The binder covers a stretch of beta sheet and neighbouring loops on a bacterial YhcH/YjgK/YiaL family protein, a surface where hydrophobic side chains lie among histidines and positively charged residues.

Target sequence: MISGNIHNLGNIRQWLPAPLQEALDCLLTVDFAALRTGRHELRGDDIFFQVIDLTTKPADENRPEVHRNYIDVQFLVHGSERIGFATDDGTNIVAQDLLKERDLLFYQDVRNESWIEMIPGSFAVFFPTDVHRPACMLDAPTPIRKVVVKVKLAQL

The starting 64-residue minibinder: MTVDEFLDEYAKLSGYLKKATKYKNKKGETAYSAQSIQEPLKFIEFVENDDGTFTITKEYEISL

The predicted pose of the binder on its target:
Amino acid sequence: MISGNIHNLGNIRQWLPAPLQEALDCLLTVDFAALRTGRHELRGDDIFFQVIDLTTKPADENRPEVHRNYIDVQFLVHGSERIGFATDDGTNIVAQDLLKERDLLFYQDVRNESWIEMIPGSFAVFFPTDVHRPACMLDAPTPIRKVVVKVKLAQL
Amino acid sequence: MTVDEFLDEYAKLSGYLKKATKYKNKKGETAYSAQSIQEPLKFIEFVENDDGTFTITKEYEISL
Repeated sequence: MISGNIHNLGNIRQWLPAPLQEALDCLLTVDFAALRTGRHELRGDDIFFQVIDLTTKPADENRPEVHRNYIDVQFLVHGSERIGFATDDGTNIVAQDLLKERDLLFYQDVRNESWIEMIPGSFAVFFPTDVHRPACMLDAPTPIRKVVVKVKLAQL
Repeated sequence: MTVDEFLDEYAKLSGYLKKATKYKNKKGETAYSAQSIQEPLKFIEFVENDDGTFTITKEYEISL
């Protein structure tokens, strides 16, 4: 997992593979507040992003999840959230298997979960080995706009 | 029919948002995207036909 703020990347960009650099450049240059919600393509299914409006929930109402074929670059446009994360150690019990349909696996629970607090401009990169619990509230249910850039793993 | 009338009919059946966002798709067609009220990870896309009707072109659910 890699986290940062798009307005202060330092050397993070230059240390990443070109497809992840393209994702960060998208976060820096696109006016997501002005875009429609839904799917937008940068390079077809190889790199695309999703603009989403939702309200955060208590952490126990959100399930921890992984993606096997895509890297998530999650970015907060408006509001606040926290995202739980843990390394996938192969011991988690599967709650729901949607890998074939949606590149998505939900776990029942995760061990050693850590948290990142997200503010506007925050981003977090989740690899296929990173379990994440997104859209969790800090203090109260909060309307947010978030972006998820999906980078196909085969592009690396 | 209007976009709002179409969404009200569809939302009654599926719970989609009543306010669609208009855009131009890759084919240059006038298209619309609506996010679900009840299931905010679910979306529809639809186009306005020449006769003023609408066709659903895509239904999808995103992952976070």

The binder's strands meet the target from Arg36 to Arg39, while its tail reaches target Ile52, Arg102, His132 and Lys150. All structures and outcomes here are computed, with nothing measured in a lab. Each design edits the best design so far. Edited residues always belong to the binder, and the residues they touch belong to the target.

## Design 1

Q: Neither Leu13, in the helix, nor Lys18, in the first strand, steadily touches the target. What happens with lysine and tyrosine in their respective places?

A: Predicted stability is essentially unchanged, and the edits are dropped. The new side chains find no steady partners either, which probably explains it.

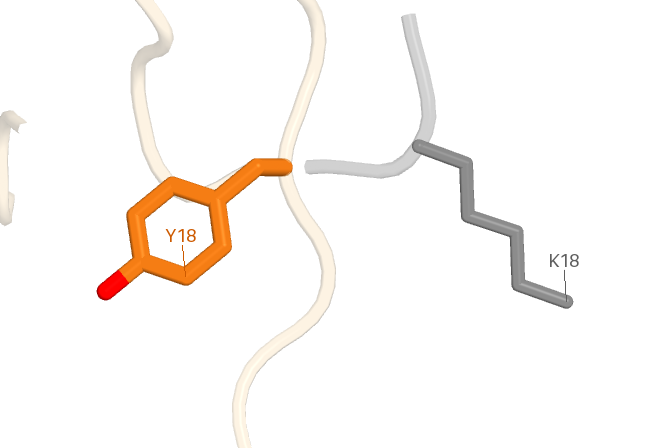
Tyrosine (orange) in place of Lys18 (gray), with the old binder overlaid on the new pose and no target residue (otherwise blue) near enough to draw. Dashes in these pictures mark polar contacts in a single prediction; a bond that most other predictions lack is treated as absent in the text.

## Design 2

Q: In the binder's loops, Lys26 grazes Glu41, Pro40 rests on Leu54, and Ser63 touches Leu104 and hydrogen-bonds to Lys150. What about glutamine, glutamate and aspartate in their places?

A: The combination is predicted to destabilize the complex. Glu40 still meets Leu54. Asp63 gains a salt bridge to Arg102 but loses the side-chain hydrogen bond to Lys150, and binder Ile62 loses its backbone bond to Arg102, possibly a poor trade.

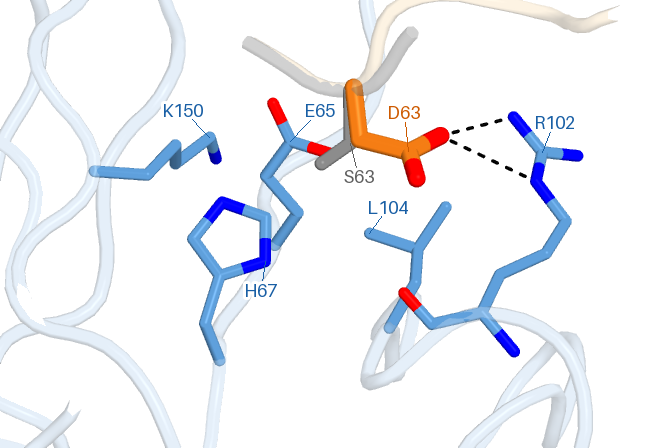
Aspartate in place of Ser63, near target Arg102, Leu104 and Lys150.

## Design 3

Q: What follows from leucine in place of Pro40, against Leu54, and phenylalanine in place of fourth-strand Tyr60, which lies on Arg39 and bonds to its backbone?

A: Strong destabilization is predicted, with no reliable pose. Phenylalanine lacks tyrosine's hydroxyl and leucine lacks proline's rigidity, so either loss could matter.

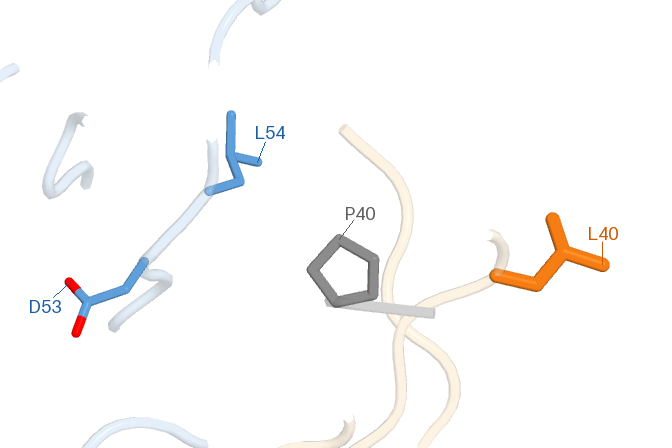
Leucine in place of Pro40, overlaid on the earlier pose beside target Asp53 and Leu54.

## Design 4

Q: First-strand Thr21 leans on Arg36, Lys26 grazes Glu41, and loop residue Leu41 brushes Ile52 and Leu54. How do arginine, phenylalanine and isoleucine fare in their places?

A: They are predicted to destabilize the complex greatly, leaving its arrangement uncertain. Repulsion between the new arginine and target Arg36 is one possible cause.

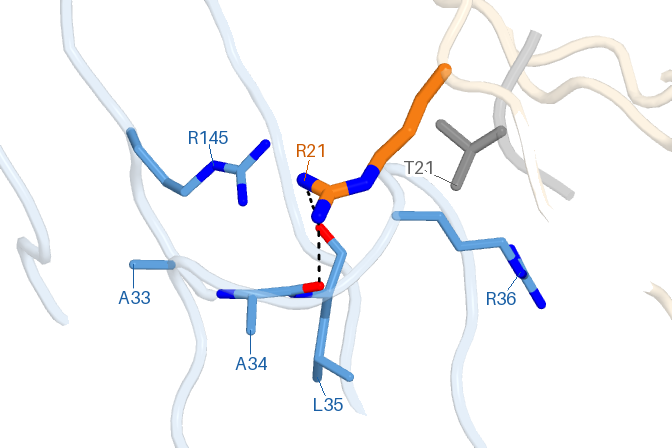
Arginine in place of Thr21, near target Arg36 and Arg145.

## Design 5

Q: Glu61 forms a salt bridge with Arg102, while terminal Leu64 touches Ile52 and Pro134 and bonds through its backbone to His67 and His132. What about aspartate and isoleucine in their places?

A: The complex is predicted to be about as stable, so neither edit is kept. Asp61 preserves the salt bridge, and Ile64 sits against Pro134 and Val148. Similar chemistry seems to do a similar job.

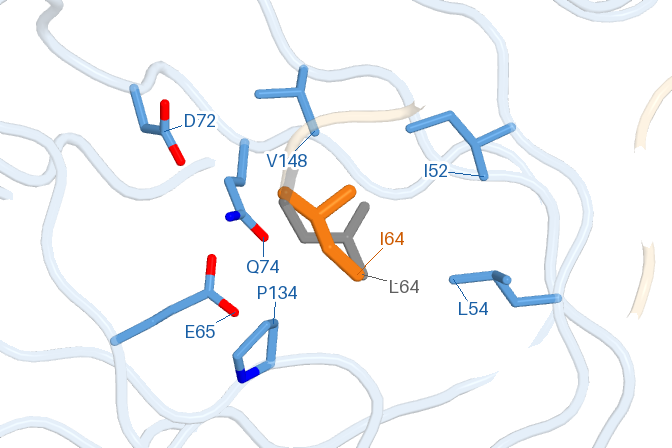
Isoleucine in place of Leu64, near target Gln74, Pro134 and Val148.

## Design 6

Q: In the third strand, Phe43 covers Thr37 and Gly38, and Glu45 skims Arg36. What comes of methionine and histidine in their places, plus proline in place of Ser63, the partner of Lys150?

A: The prediction is a much less stable complex with no trustworthy pose. Proline removes a hydroxyl and constrains the tail, though the other edits may contribute.

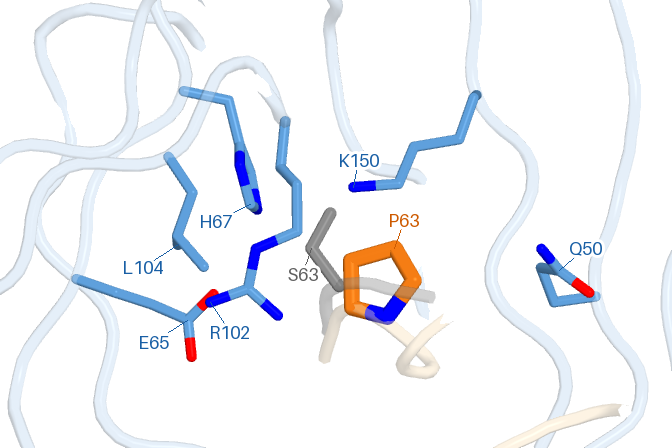
Proline in place of Ser63, near target Gln50, Leu104 and Lys150.

## Design 7

Q: Tyr23 lies against Arg36, Phe43 against Thr37 and Gly38, and Leu64 against Ile52 and Pro134. What do leucine, histidine and tyrosine do in their places?

A: Together they are predicted to destabilize the complex. His43 adds a bond to Thr37, but Leu23 hardly reaches Arg36, and the tail loses its bonds to His67, His132 and Lys150. The bulky Tyr64 may displace it.

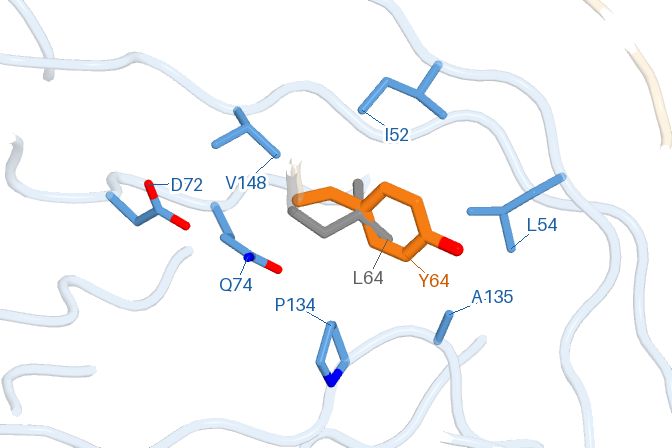
Tyrosine in place of Leu64, near target Ile52, Leu54 and Pro134.

## Design 8

Q: What about glutamate in place of Asp50, a loop residue without steady contacts, and threonine in place of Ser63, beside Leu104 and Lys150?

A: This pair is predicted to stabilize the complex, and it becomes the best design so far. Thr63 keeps serine's contacts, leans on Arg102 and adds a backbone bond to target Gln50. Binder Glu50 finds no partner, so threonine, which adds a methyl group while retaining the hydroxyl, is the likelier cause.

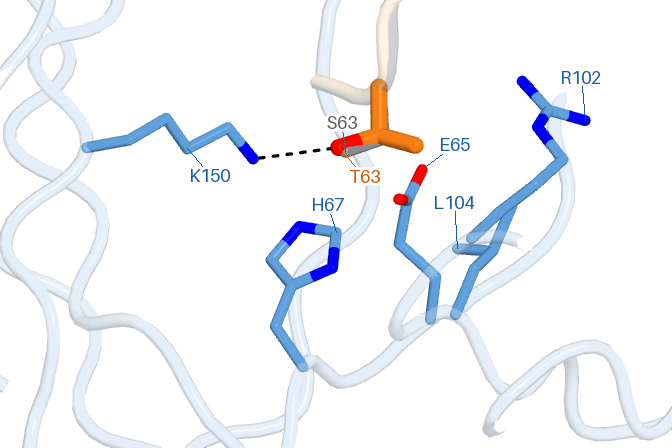
Threonine in place of Ser63, near target Arg102, Leu104 and Lys150.

## Design 9

Q: Lys18 now grazes Asp53, Leu41 brushes Ile52 and Leu54, and Thr63 bonds to Gln50 and Lys150. What happens with glutamine, valine and arginine in their places?

A: Predicted stability falls. Val41 has no steady contact, and Arg63 holds only Gln50. A long, positive side chain probably sits poorly beside target Arg102 and Lys150.

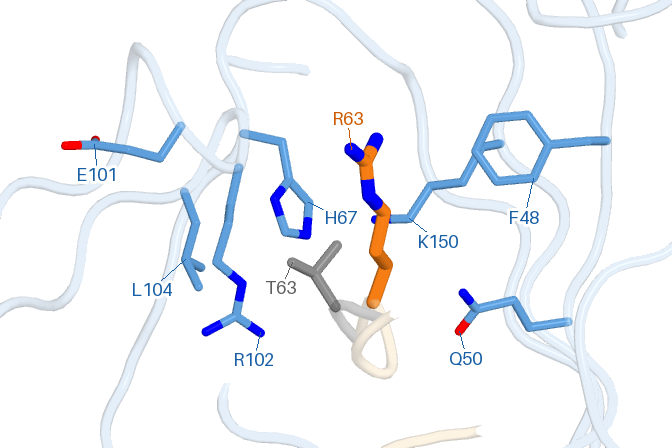
Arginine in place of Thr63, near target Gln50, Arg102 and Lys150.

## Design 10

Q: Second-strand Ser33 bonds to the backbone of Thr37, Phe43 covers that same loop, and Leu64 meets Pro134. How do tryptophan, glycine and phenylalanine fare in their places?

A: They are predicted to destabilize the complex severely, and no dependable pose emerges. Adding one large ring and removing another may spoil the fit around target Thr37.

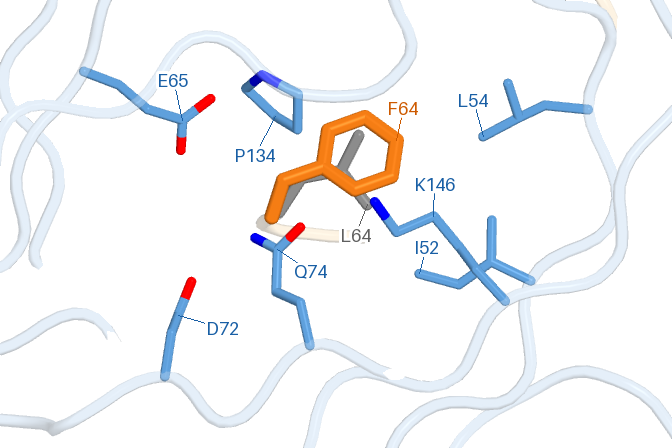
Phenylalanine in place of Leu64, near target Ile52, Leu54 and Pro134.

## Design 11

Q: Helix residues Lys12 and Leu13 lack steady contacts, while Thr63 bonds to Gln50 and Lys150. What about glutamate, lysine and aspartate in their places?

A: The modelled complex is destabilized. As in design 2, Asp63 pairs with Arg102, while the side-chain bond to Lys150 and binder Ile62's bond to Arg102 disappear. A small hydroxyl side chain appears to suit this spot better than a charge.

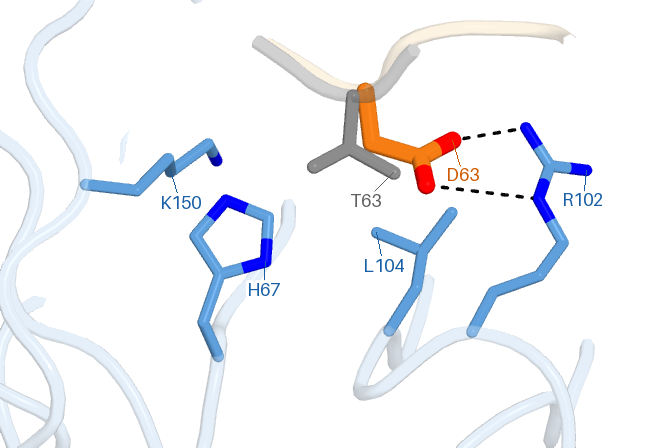
Aspartate in place of Thr63, near target Arg102, Leu104 and Lys150.

## Design 12

Q: What follows from arginine in place of Glu29, a second-strand residue with no steady partner, and lysine in place of Leu41, which brushes Ile52 and Leu54?

A: Predicted stability hardly moves, and the edits are set aside. Lys41 lies against Ile52, its carbon chain perhaps standing in for leucine.

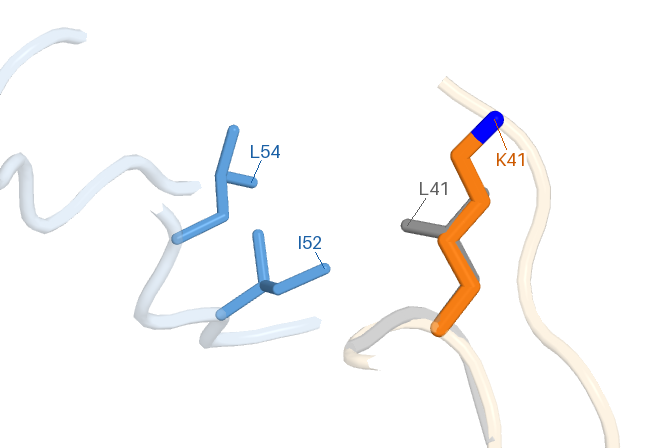
Lysine in place of Leu41, beside target Ile52 and Leu54.

## Design 13

Q: Lys18 grazes Asp53, Pro40 rests on Leu54, and Leu64 meets Pro134. What about valine in place of the first and phenylalanine in place of the other two?

A: A large destabilization is predicted. Phe40 touches Phe106 instead of Leu54, and binder Thr21 and Gln35 lose contacts with Arg36 and Thr37. Phe64 gains neighbours, including Leu54 and Lys146, but the rings may shift the binder's seating.

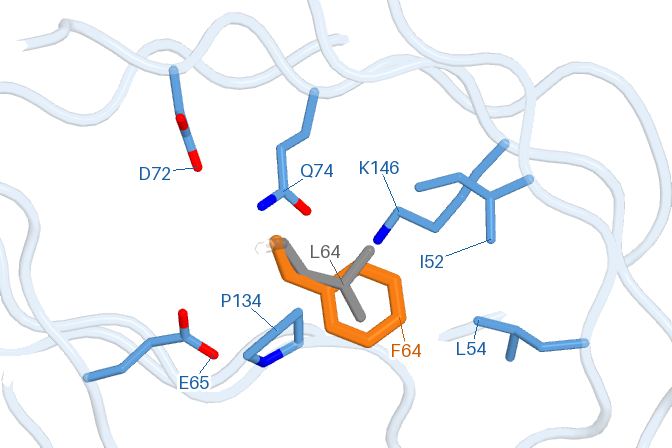
Phenylalanine in place of Leu64, near target Ile52, Leu54, Pro134 and Lys146.

## Design 14

Q: Lys12 has no steady partner, Lys18 grazes Asp53, and fourth-strand Lys58 sits near Arg39. What do glutamate, tyrosine and glutamate do in their places?

A: They are predicted to stabilize the complex greatly, and all three join the best design so far. None makes a steady contact, so new bonds at these positions do not explain it. Relief of repulsion between binder Lys58 and target Arg39 is plausible, though that edit is never tested alone.

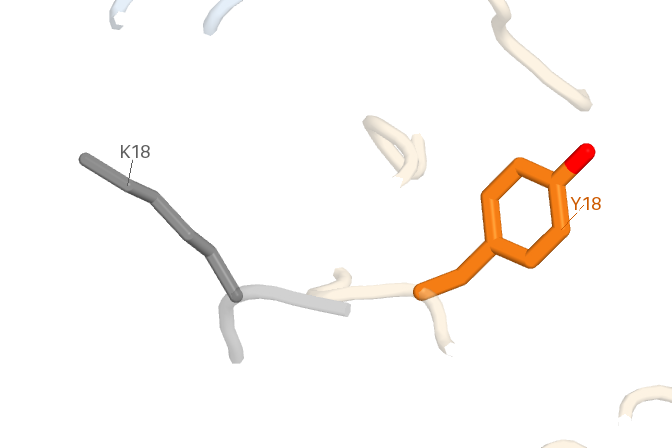
Tyrosine in place of Lys18, with the old binder overlaid on the new pose and no target residue close enough to draw.

## Design 15

Q: Pro40 meets Leu54, Tyr60 holds Arg39, and the tail's Ile62 nestles against Gln50 and Ile52. What comes of leucine, methionine and leucine in their places?

A: The complex is predicted to be far less stable, its pose unresolved. As in design 3, both Pro40 and Tyr60 are gone, suggesting that at least one matters.

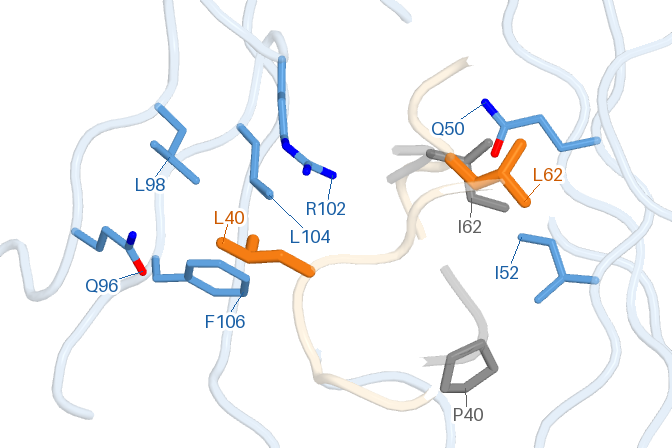
Leucines in place of Ile62 and Pro40, with target Gln50, Ile52, Arg102 and Phe106.

## Design 16

Q: What about methionine in place of second-strand Gln35, which hydrogen-bonds to Thr37 and Asp53, and valine in place of Phe43, over Thr37 and Gly38?

A: These edits are predicted to destabilize the complex. Met35 touches Thr37 and Ile52 without glutamine's bonds, and Val43 reaches only Gly38. Both the missing amide and the smaller side chain could be responsible.

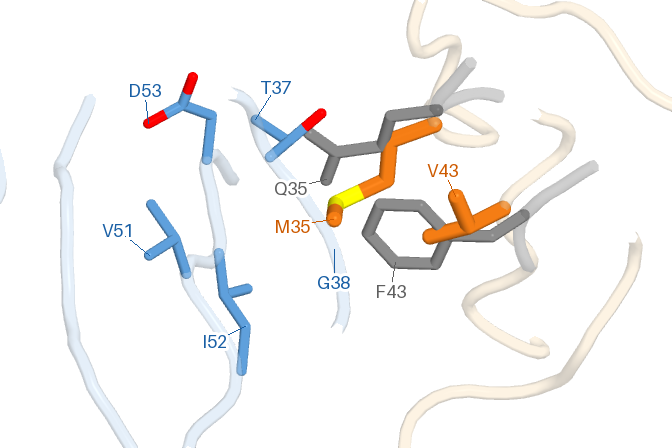
Methionine in place of Gln35 and valine in place of Phe43, near target Thr37, Gly38 and Asp53.

## Design 17

Q: Tyr23 lies on Arg36, Ser33 bonds to Thr37, and Phe43 covers Thr37 and Gly38. How do phenylalanine, valine and methionine fare in their places?

A: Predicted stability drops sharply. Phe23 and Met43 keep their neighbours, but Val33 exchanges the hydrogen bond for contact with Arg36, and binder Thr21 and Pro40 lose their footing. Serine's hydroxyl may help align the binder.

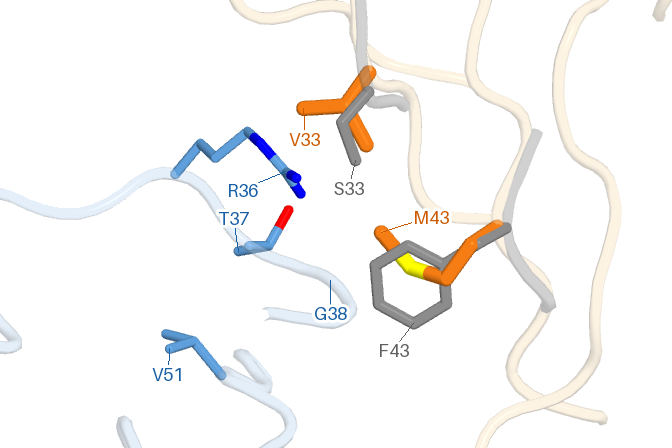
Methionine in place of Phe43 and valine in place of Ser33, near target Arg36, Thr37 and Gly38.

## Design 18

Q: Gln35 bonds to Thr37 and Asp53, Thr63 to Gln50 and Lys150, and Leu64 to His67 and His132. What happens with arginine, isoleucine and tyrosine in their places?

A: The trio is predicted to destabilize the complex heavily, with a pose too uncertain to read. Losing the amide and hydroxyl while enlarging the last residue may disturb several anchors at once.

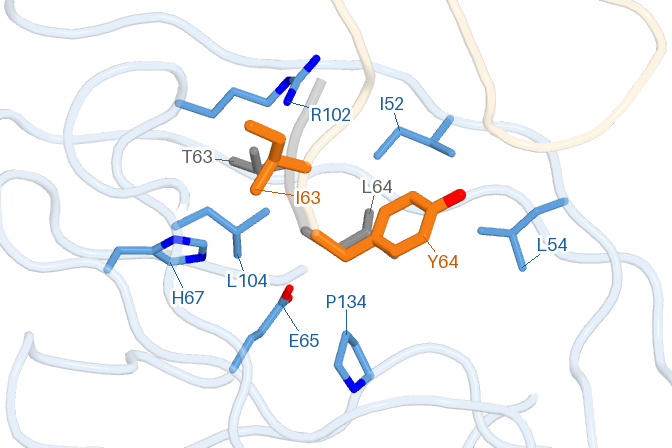
Tyrosine in place of Leu64 and isoleucine in place of Thr63, near target His67, Arg102 and Pro134.

## Design 19

Q: Ser33 bonds to Thr37, Tyr60 to Arg39, and the backbone of Ile62 to Arg102. What about alanine, proline and valine in their places?

A: Destabilization is predicted. Ala33 touches Arg36 and Val62 still meets Gln50 and Ile52, but Pro60 has no steady contact. All of those hydrogen bonds vanish, a likely reason for the decline.

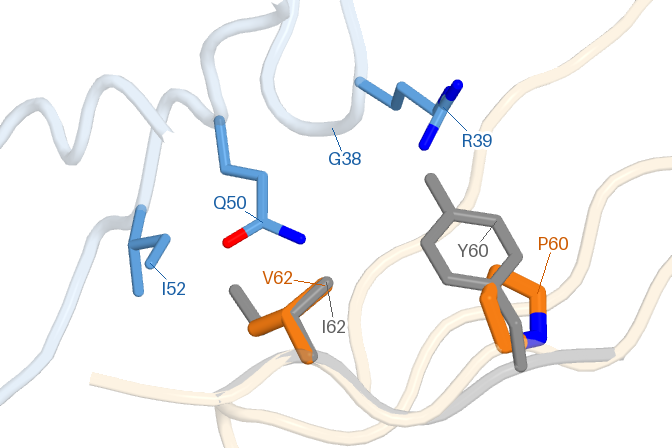
Valine in place of Ile62 and proline in place of Tyr60, near target Arg39, Gln50 and Ile52.

## What the target wants

The best overall is design 14, predicted to form a far more stable complex than the starting binder. It carries Glu12, Tyr18 and Glu58, plus Glu50 and Thr63 from design 8.

Final sequence: MTVDEFLDEYAELSGYLYKATKYKNKKGETAYSAQSIQEPLKFIEFVENEDGTFTITEEYEITL

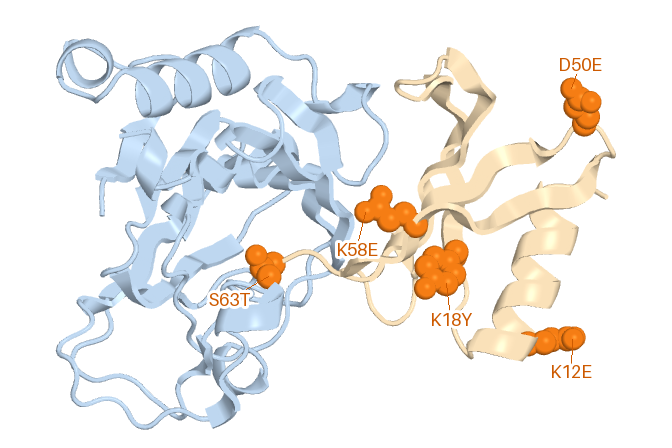
The final complex, with the target pale blue, the binder pale orange and side chains that differ from the start as orange spheres.

Because edits come in groups, preferences at single positions are inferences. Along target Arg36 to Arg39, the predictions favor aromatic rings at binder positions 23, 43 and 60, a small Thr21, and hydrogen bonds from Ser33, Gln35 and Tyr60. Nearby, they favor keeping binder Pro40 against target Leu54.

At the binder's end, they favor an acid at 61 for target Arg102, isoleucine at 62 against Gln50 and Ile52, threonine at 63 for Lys150, and leucine or isoleucine at 64 against Pro134.

They disfavor positive charge facing target Arg36 or Arg39, either charge at binder position 63, an aromatic ring at 64, and hydrophobic replacements for side chains that make hydrogen bonds.